Q: The target is a Suppressor of fused-like domain-containing protein from Planctomycetia: MDYKQFYSQLFAPLETEIGPIDPHTLFAIMGFDGGGPLNFDTIGAKQGRPFVTYVSCELAVRKEQRPSSVGRFELLCSCDDEQWVRSILSELGRMSLRSTFGHGHTIDIGPKVGPDAPIQGVWLEAEYCVPIDDQVFAIYRVIGITRPEMEYKRTHGSEALEDTLKAGGVYPNTAVNRASVV

The starting minibinder is: MISEEEVIKLLEKNGFKVISIKSRKEIEALAGGKLLKLLEVDVKYKDLRGRTAAGTVYVELENPYKLVYMF

Predicted structure:
Amino acid sequence: MDYKQFYSQLFAPLETEIGPIDPHTLFAIMGFDGGGPLNFDTIGAKQGRPFVTYVSCELAVRKEQRPSSVGRFELLCSCDDEQWVRSILSELGRMSLRSTFGHGHTIDIGPKVGPDAPIQGVWLEAEYCVPIDDQVFAIYRVIGITRPEMEYKRTHGSEALEDTLKAGGVYPNTAVNRASVV
Amino acid sequence: MISEEEVIKLLEKNGFKVISIKSRKEIEALAGGKLLKLLEVDVKYKDLRGRTAAGTVYVELENPYKLVYMF
Repeated sequence: MDYKQFYSQLFAPLETEIGPIDPHTLFAIMGFDGGGPLNFDTIGAKQGRPFVTYVSCELAVRKEQRPSSVGRFELLCSCDDEQWVRSILSELGRMSLRSTFGHGHTIDIGPKVGPDAPIQGVWLEAEYCVPIDDQVFAIYRVIGITRPEMEYKRTHGSEALEDTLKAGGVYPNTAVNRASVV
Repeated sequence: MISEEEVIKLLEKNGFKVISIKSRKEIEALAGGKLLKLLEVDVKYKDLRGRTAAGTVYVELENPYKLVYMF
């Protein structure tokens, strides 16, 4: 596989909408057969988009990843804490080898972050779906949410939570120390 | 004691395309409630797109040697 061409195609809509990707290496070890790093690329913050955006590399091309309904995928997070991103996206990447992810899914990350962290869950949205050859690949946005927001989503649905996060000025970002908006 | 050659072989078995080992340092850490002897390794490697990358990995120093996930 020509990985330069693959990621050029996969990341094209992301670069068009958000901005040019800078080569920035942030990695974690993932336990694949054959092993290998999980790398992250970045898109710098700008006026109107205050957080750095991180996108994982080397997940969507791994045969061990369980494809979602829209294919294999990379993870995207706009966040104010690089170490949080490294930790959480690496954990989600590892989970994607054992569990099928889907648009609108919520994952409880409390065990990973501990009970005192304001962000206790992540919400997954298939933000880009990109046809490459005869397959579709995705980029899922990861949005950190609080425990009350997880419960609000469960009782009122994803659209209601999204509207509330937008009204609170926090969507689609993850500020790791933010208060709940619900 | 694991040699640099053995570290490189372990990294390559785990999918790294190693350019060089920048440093190695023995540490002790708690992982999963167990005290582990680890080798902290700073590695320069080539990613899947051929870009030069660098990072830190950990090797558990009990045979058989293996990479450990620590974050």

A: Every structure and binding effect here is a computer prediction, not a measurement.

Q: Is predicted binding lower or higher after N14R in the binder?

A: Lower. N14, in the first helix, makes a backbone-to-backbone hydrogen bond with the target's G36. Arginine could in principle keep that bond, but the mutant has no reliable pose, so the cause is unclear.

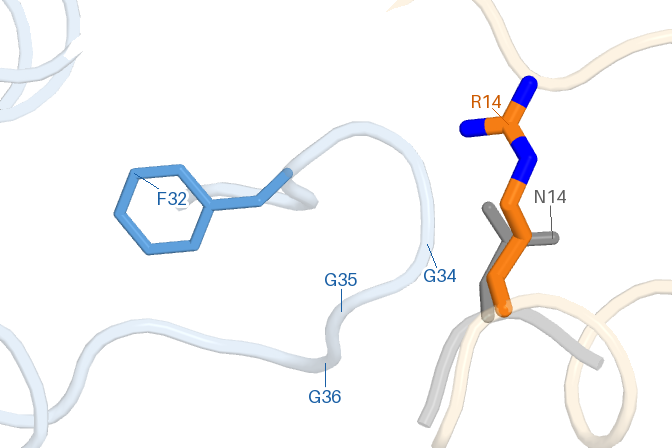
N14R near target G34, G35 and G36, with the old side chain gray, the new one orange and target residues blue. Only one of the repeated predictions is pictured each time, with dashes for its possible hydrogen bonds; the text goes by what most predictions agree on, which may be fewer bonds.

Q: Is the mutant with L48M, V57I, Y69H and F71Y predicted to be a stronger binder?

A: No, weaker. In the parent, L48 rests on the target's Y3 and E58, V57 on F27 and I29, Y69 on I29 and S90, and F71 on R86. The mutant's placement is uncertain, and no single substitution can be blamed.

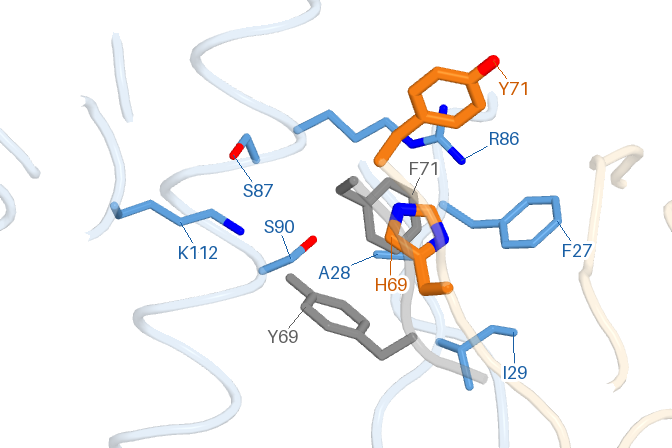
Y69H and F71Y, overlaid on the parent's pose, near target I29, R86 and S90.

Q: What is the predicted verdict on R51F with Y69M: a help, a hindrance or neither?

A: A hindrance, with no dependable pose. Phenylalanine cannot replace the salt bridge from R51, on the third strand, to the target's D41, while methionine removes the ring lying against I29 and S90. Either could matter.

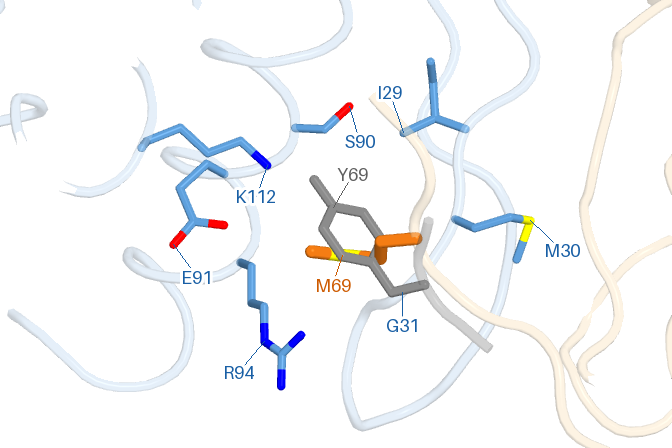
Y69M near target I29 and S90.

Q: Is modelled binding preserved, improved or reduced following R49K and Y69Q?

A: Reduced. The binder's loop residue R49 lies against the target's Y3, K4 and Y7 and pairs with D41. Lysine keeps the charge but not the shape. Position 69 changes too, and the mutant docks too uncertainly to separate their effects.

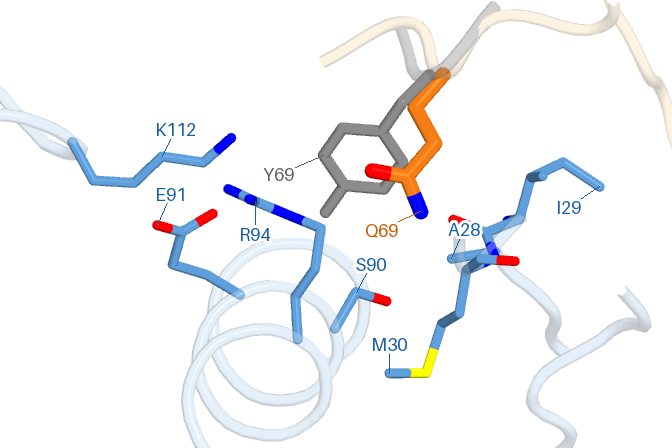
Y69Q, overlaid on the parent's pose, near target I29 and S90.

Q: Would L48F be predicted to mature affinity?

A: No, it erodes affinity sharply. L48 nestles against the target's Y3 and E58, with a backbone hydrogen bond to E58. No convincing pose emerges with phenylalanine, whose rigid ring may be too bulky here.

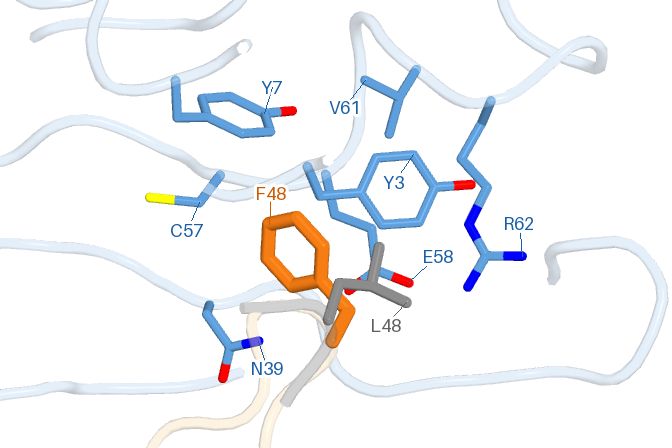
L48F near target Y3 and E58.

Q: With M70Q, is the binder predicted to become less sticky toward the target?

A: No, about equally sticky. The loop residue M70 has no lasting contact, and glutamine only grazes the target's K112, so little changes. The parent stays.

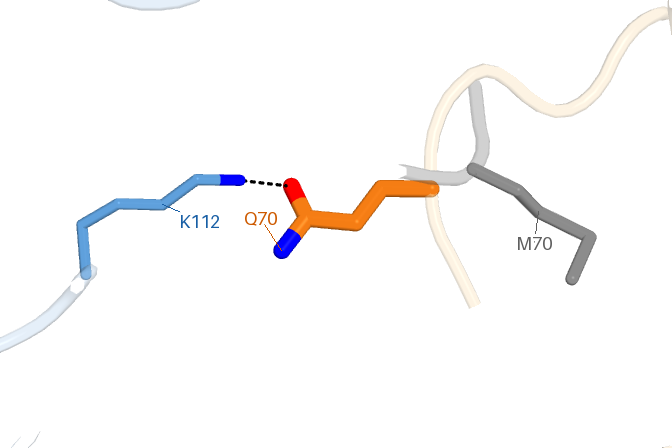
M70Q near target K112.

Q: Is computed binding lower or higher after R51N?

A: Lower, and the pose becomes uncertain. Short, neutral asparagine cannot form R51's salt bridge with the target's D41, which suggests that this position needs reach and positive charge.

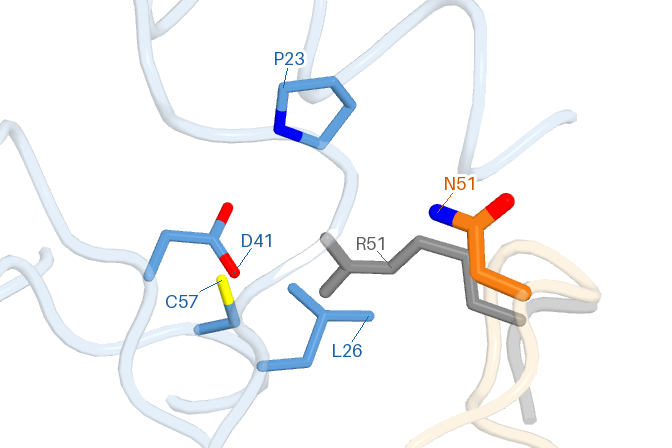
R51N near target P23 and D41.

Q: Is the mutant with F16V, D47F, R51F and Y69L expected to bind more strongly?

A: No, much more weakly, with no settled pose. It shrinks F16, which covers the target's F27 and P37, gives up the D41 salt bridge and replaces the ring against I29. Removing D47's charge beside the target's E58 might ease repulsion, but any benefit is hidden.

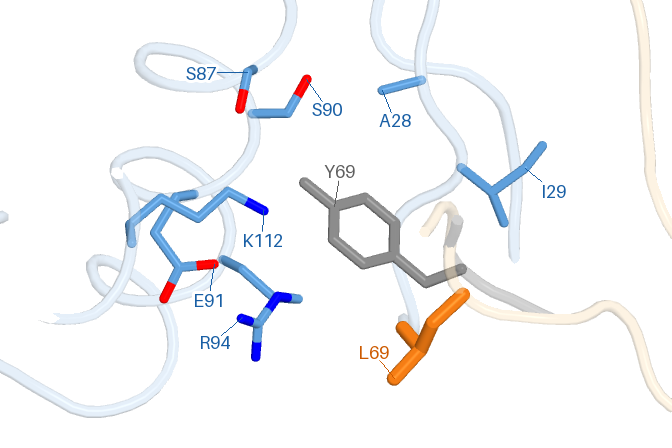
Y69L, overlaid on the parent's pose, near target I29 and S90.

Q: Do the predictions make A53V with Y69E a help, a hindrance or neither?

A: A help. On the third strand, A53 only brushes the target's T25, whereas the larger valine packs against it. E69 gives up tyrosine's contact with S90 but stays against I29 and hydrogen-bonds to its backbone. Either or both may contribute, and this mutant becomes the parent.

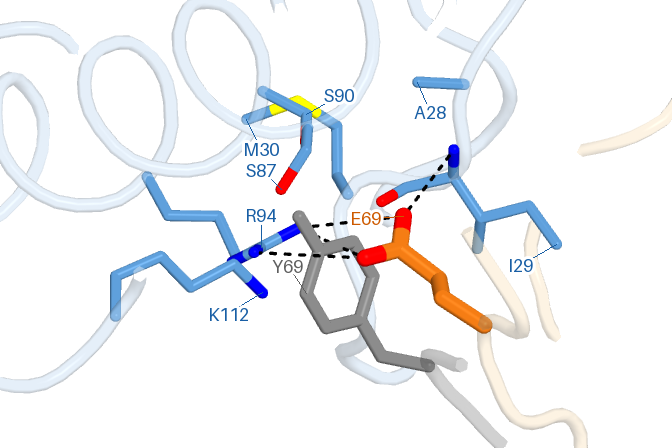
Y69E near target I29 and S90.

Q: Following N14R, A31V, R51K and M70Q, is predicted binding preserved, improved or reduced?

A: Improved, so all four are carried forward. R14 trades the bond to the target's G36 for packing on G34 and G35 and a hydrogen bond to G34's backbone. Glycines leave their backbone exposed, which may suit a long side chain. K51 keeps the D41 salt bridge, lies against P23 and T25, and hydrogen-bonds to T25 and D22's backbone. Q70 meets the target's S87, while V31 makes no lasting contact.

Elsewhere, the binder's F16 gains I29 and E69 gains G31, while F71 leaves R86 and S87. Alone, N14R hurts and M70Q is neutral, so context seems to matter, and no one substitution earns the credit.

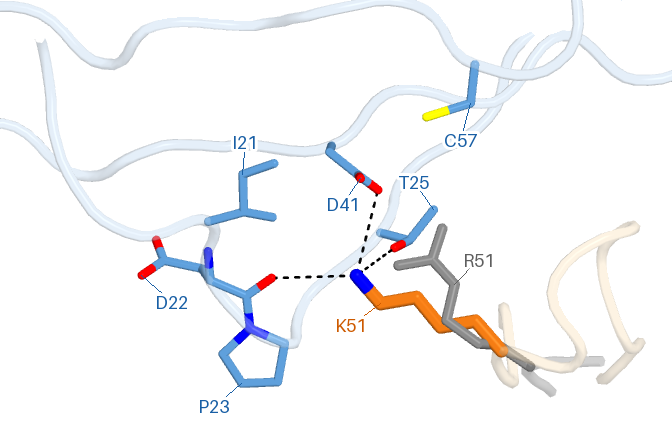
R51K near target D22, P23, T25 and D41.

Q: Would R14N, K51R, E69Y and Q70L together count as affinity-maturing in the model?

A: No, they erode affinity. N14 returns to the target's G36, and R51 keeps only the D41 salt bridge. Y69 moves from G31 to S90 and R94, and L70 loses S87. The binder's L48 also drops its hydrogen bond to E58. The lost polar contacts plausibly outweigh the packing that V57 and F71 gain.

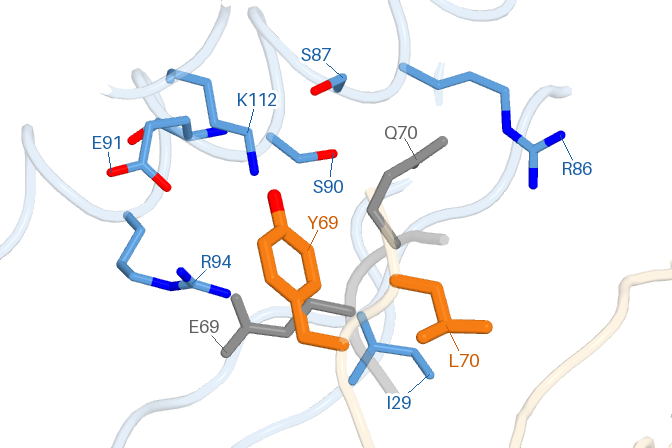
E69Y and Q70L near target S87, S90 and R94.

Q: With K51I, V53I, A54Y and L67E, does the modelled binder become less sticky?

A: Yes, far less, and it cannot be placed reliably. Isoleucine lacks K51's charge and hydrogen bonding, positions 53 and 54 grow beside the target's T25, and a charge replaces the leucine against I29. Any of these could be responsible.

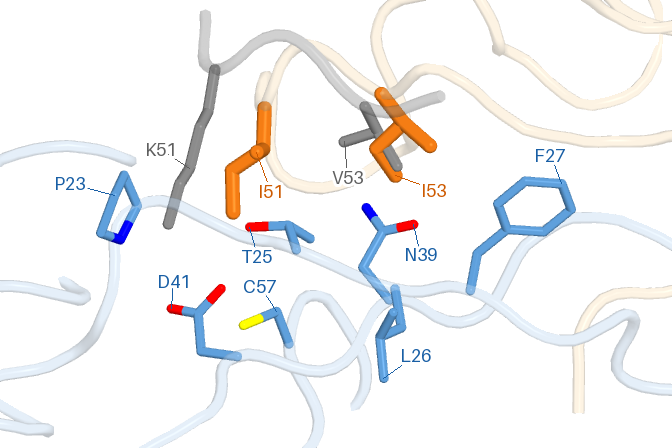
K51I and V53I, overlaid on the parent's pose, near target T25 and D41.

Q: Is predicted binding lower or higher after V53T?

A: Much lower. Threonine still packs on the target's T25, but swaps a methyl for a hydroxyl, which may be costly to bury. Farther away, the binder's R14 lets go of G34 and K51 loses its bond to D22. Valine's nonpolar character seems to matter as well as its shape.

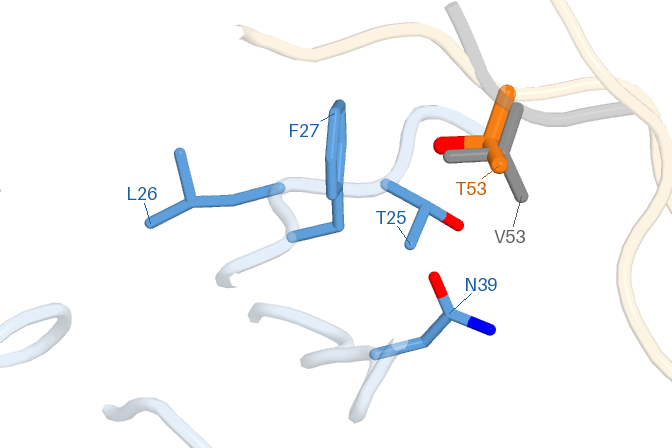
V53T near target T25 and F27.

Q: Is the E60D mutant predicted to be a stronger binder?

A: Yes, stronger, and it becomes the parent. Neither residue at this third-strand position makes steady contact with the target, so the effect is presumably indirect. The binder's V53 gains the target's F27, and L67 forms a backbone-to-backbone hydrogen bond with G34. Meanwhile K51 leaves D22 and P23, and E69 approaches the like-charged E91. Why the shorter side chain does this is unexplained.

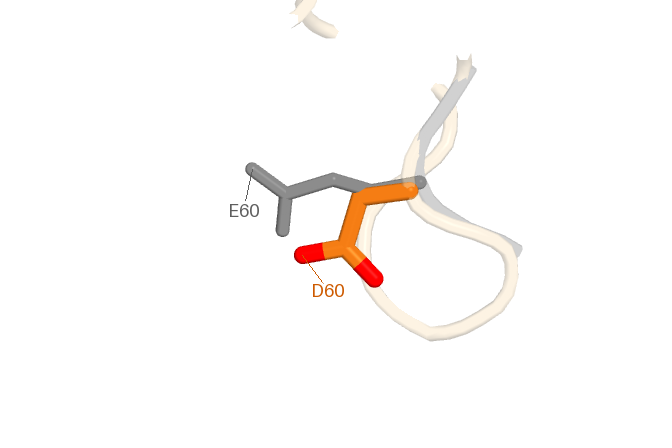
E60D, with no target residue close enough to be drawn.

Q: And the predicted verdict on R49K alone: help, hindrance or neither?

A: A major hindrance, leaving no trustworthy pose. R49 packs against the target's Y3, K4, Y7 and C57 while pairing with D41. Charge alone appears insufficient, perhaps because arginine's broad, flat tip fits beside the tyrosines in a way lysine's cannot.

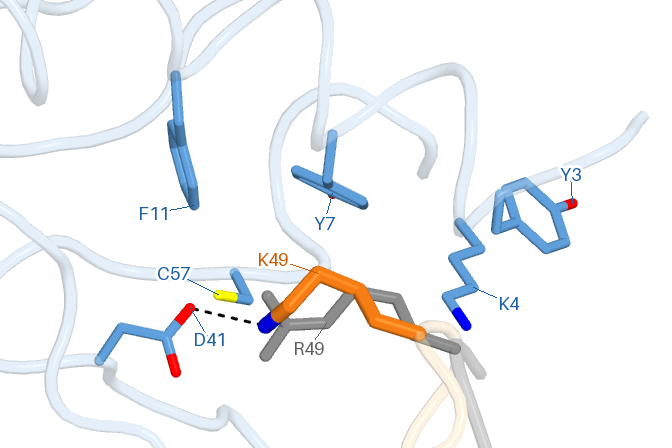
R49K near target Y3, K4, Y7 and D41.

Q: Is computed binding preserved, improved or reduced following E69F?

A: Greatly reduced. E69 touches the target's G31 and sits near E91. Phenylalanine removes that possible repulsion and spreads over I29, M30, G31 and G35. However, the binder's L67 loses I29 and its G34 hydrogen bond, and K51 no longer packs on T25. The ring may gain its contacts by displacing more useful ones.

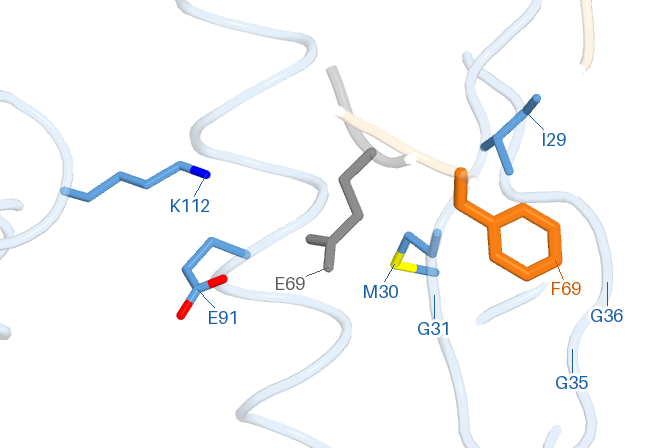
E69F near target I29, M30, G31 and G35.

Q: Would Y45S, V53N, A54W and V68L be expected to mature affinity?

A: No, they erode it severely. Y45, on the second strand, covers the target's F27 and P37 and hydrogen-bonds to N39, whereas serine just skims F27. N53 bonds to N39 but loses L26, W54 makes a backbone hydrogen bond with T25, and L68 loses valine's faint touch on I29. The binder's R14 and L67 also leave G34. The new bonds apparently cannot repay these losses, though individual effects are unresolved.

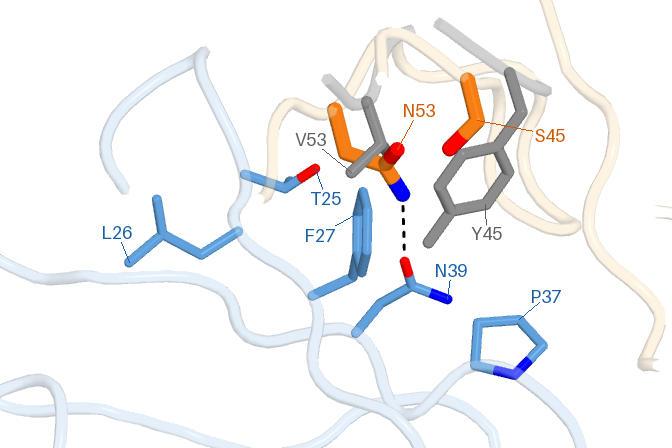
V53N and Y45S near target F27, P37 and N39.

Q: Which design comes out best overall?

A: The parent carrying N14R, A31V, R51K, A53V, E60D, Y69E and M70Q. It is predicted to bind far better than the start, with a confidently modelled interface: MISEEEVIKLLEKRGFKVISIKSRKEIEALVGGKLLKLLEVDVKYKDLRGKTVAGTVYVDLENPYKLVEQF

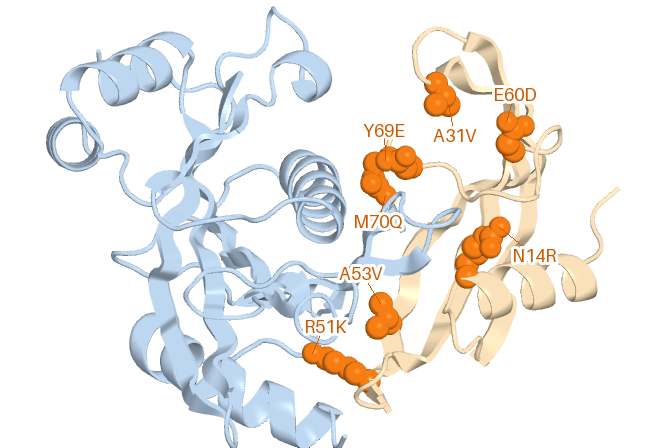
The final complex, with the target pale blue, the binder pale orange and side chains that differ from the start as orange spheres.

Q: What does this target want from a binder?

A: The predictions favor nonpolar cover for the target's F27, I29 and P37, supplied by the binder's F16, Y45, V53, V57 and L67, with Y45 also bonding to N39. Beside the target's Y3 they favor leucine at 48 and arginine at 49. That arginine and a long, positive residue at 51, here lysine, both pair with the target's D41.

At the edges, the binder's R14 lies over the target's G34 and G35, L67 bonds to G34's backbone, E69 touches G31, and Q70 hydrogen-bonds to S90 and I29's backbone. The substitutions at 14, 69 and 70 help only as parts of combinations, so their individual worth is less certain.

The predictions disfavor phenylalanine at 48 or 69, lysine at 49, a neutral residue at 51 and a polar one at 53. Extra local contacts are no gain if the rest of the interface loosens to make room.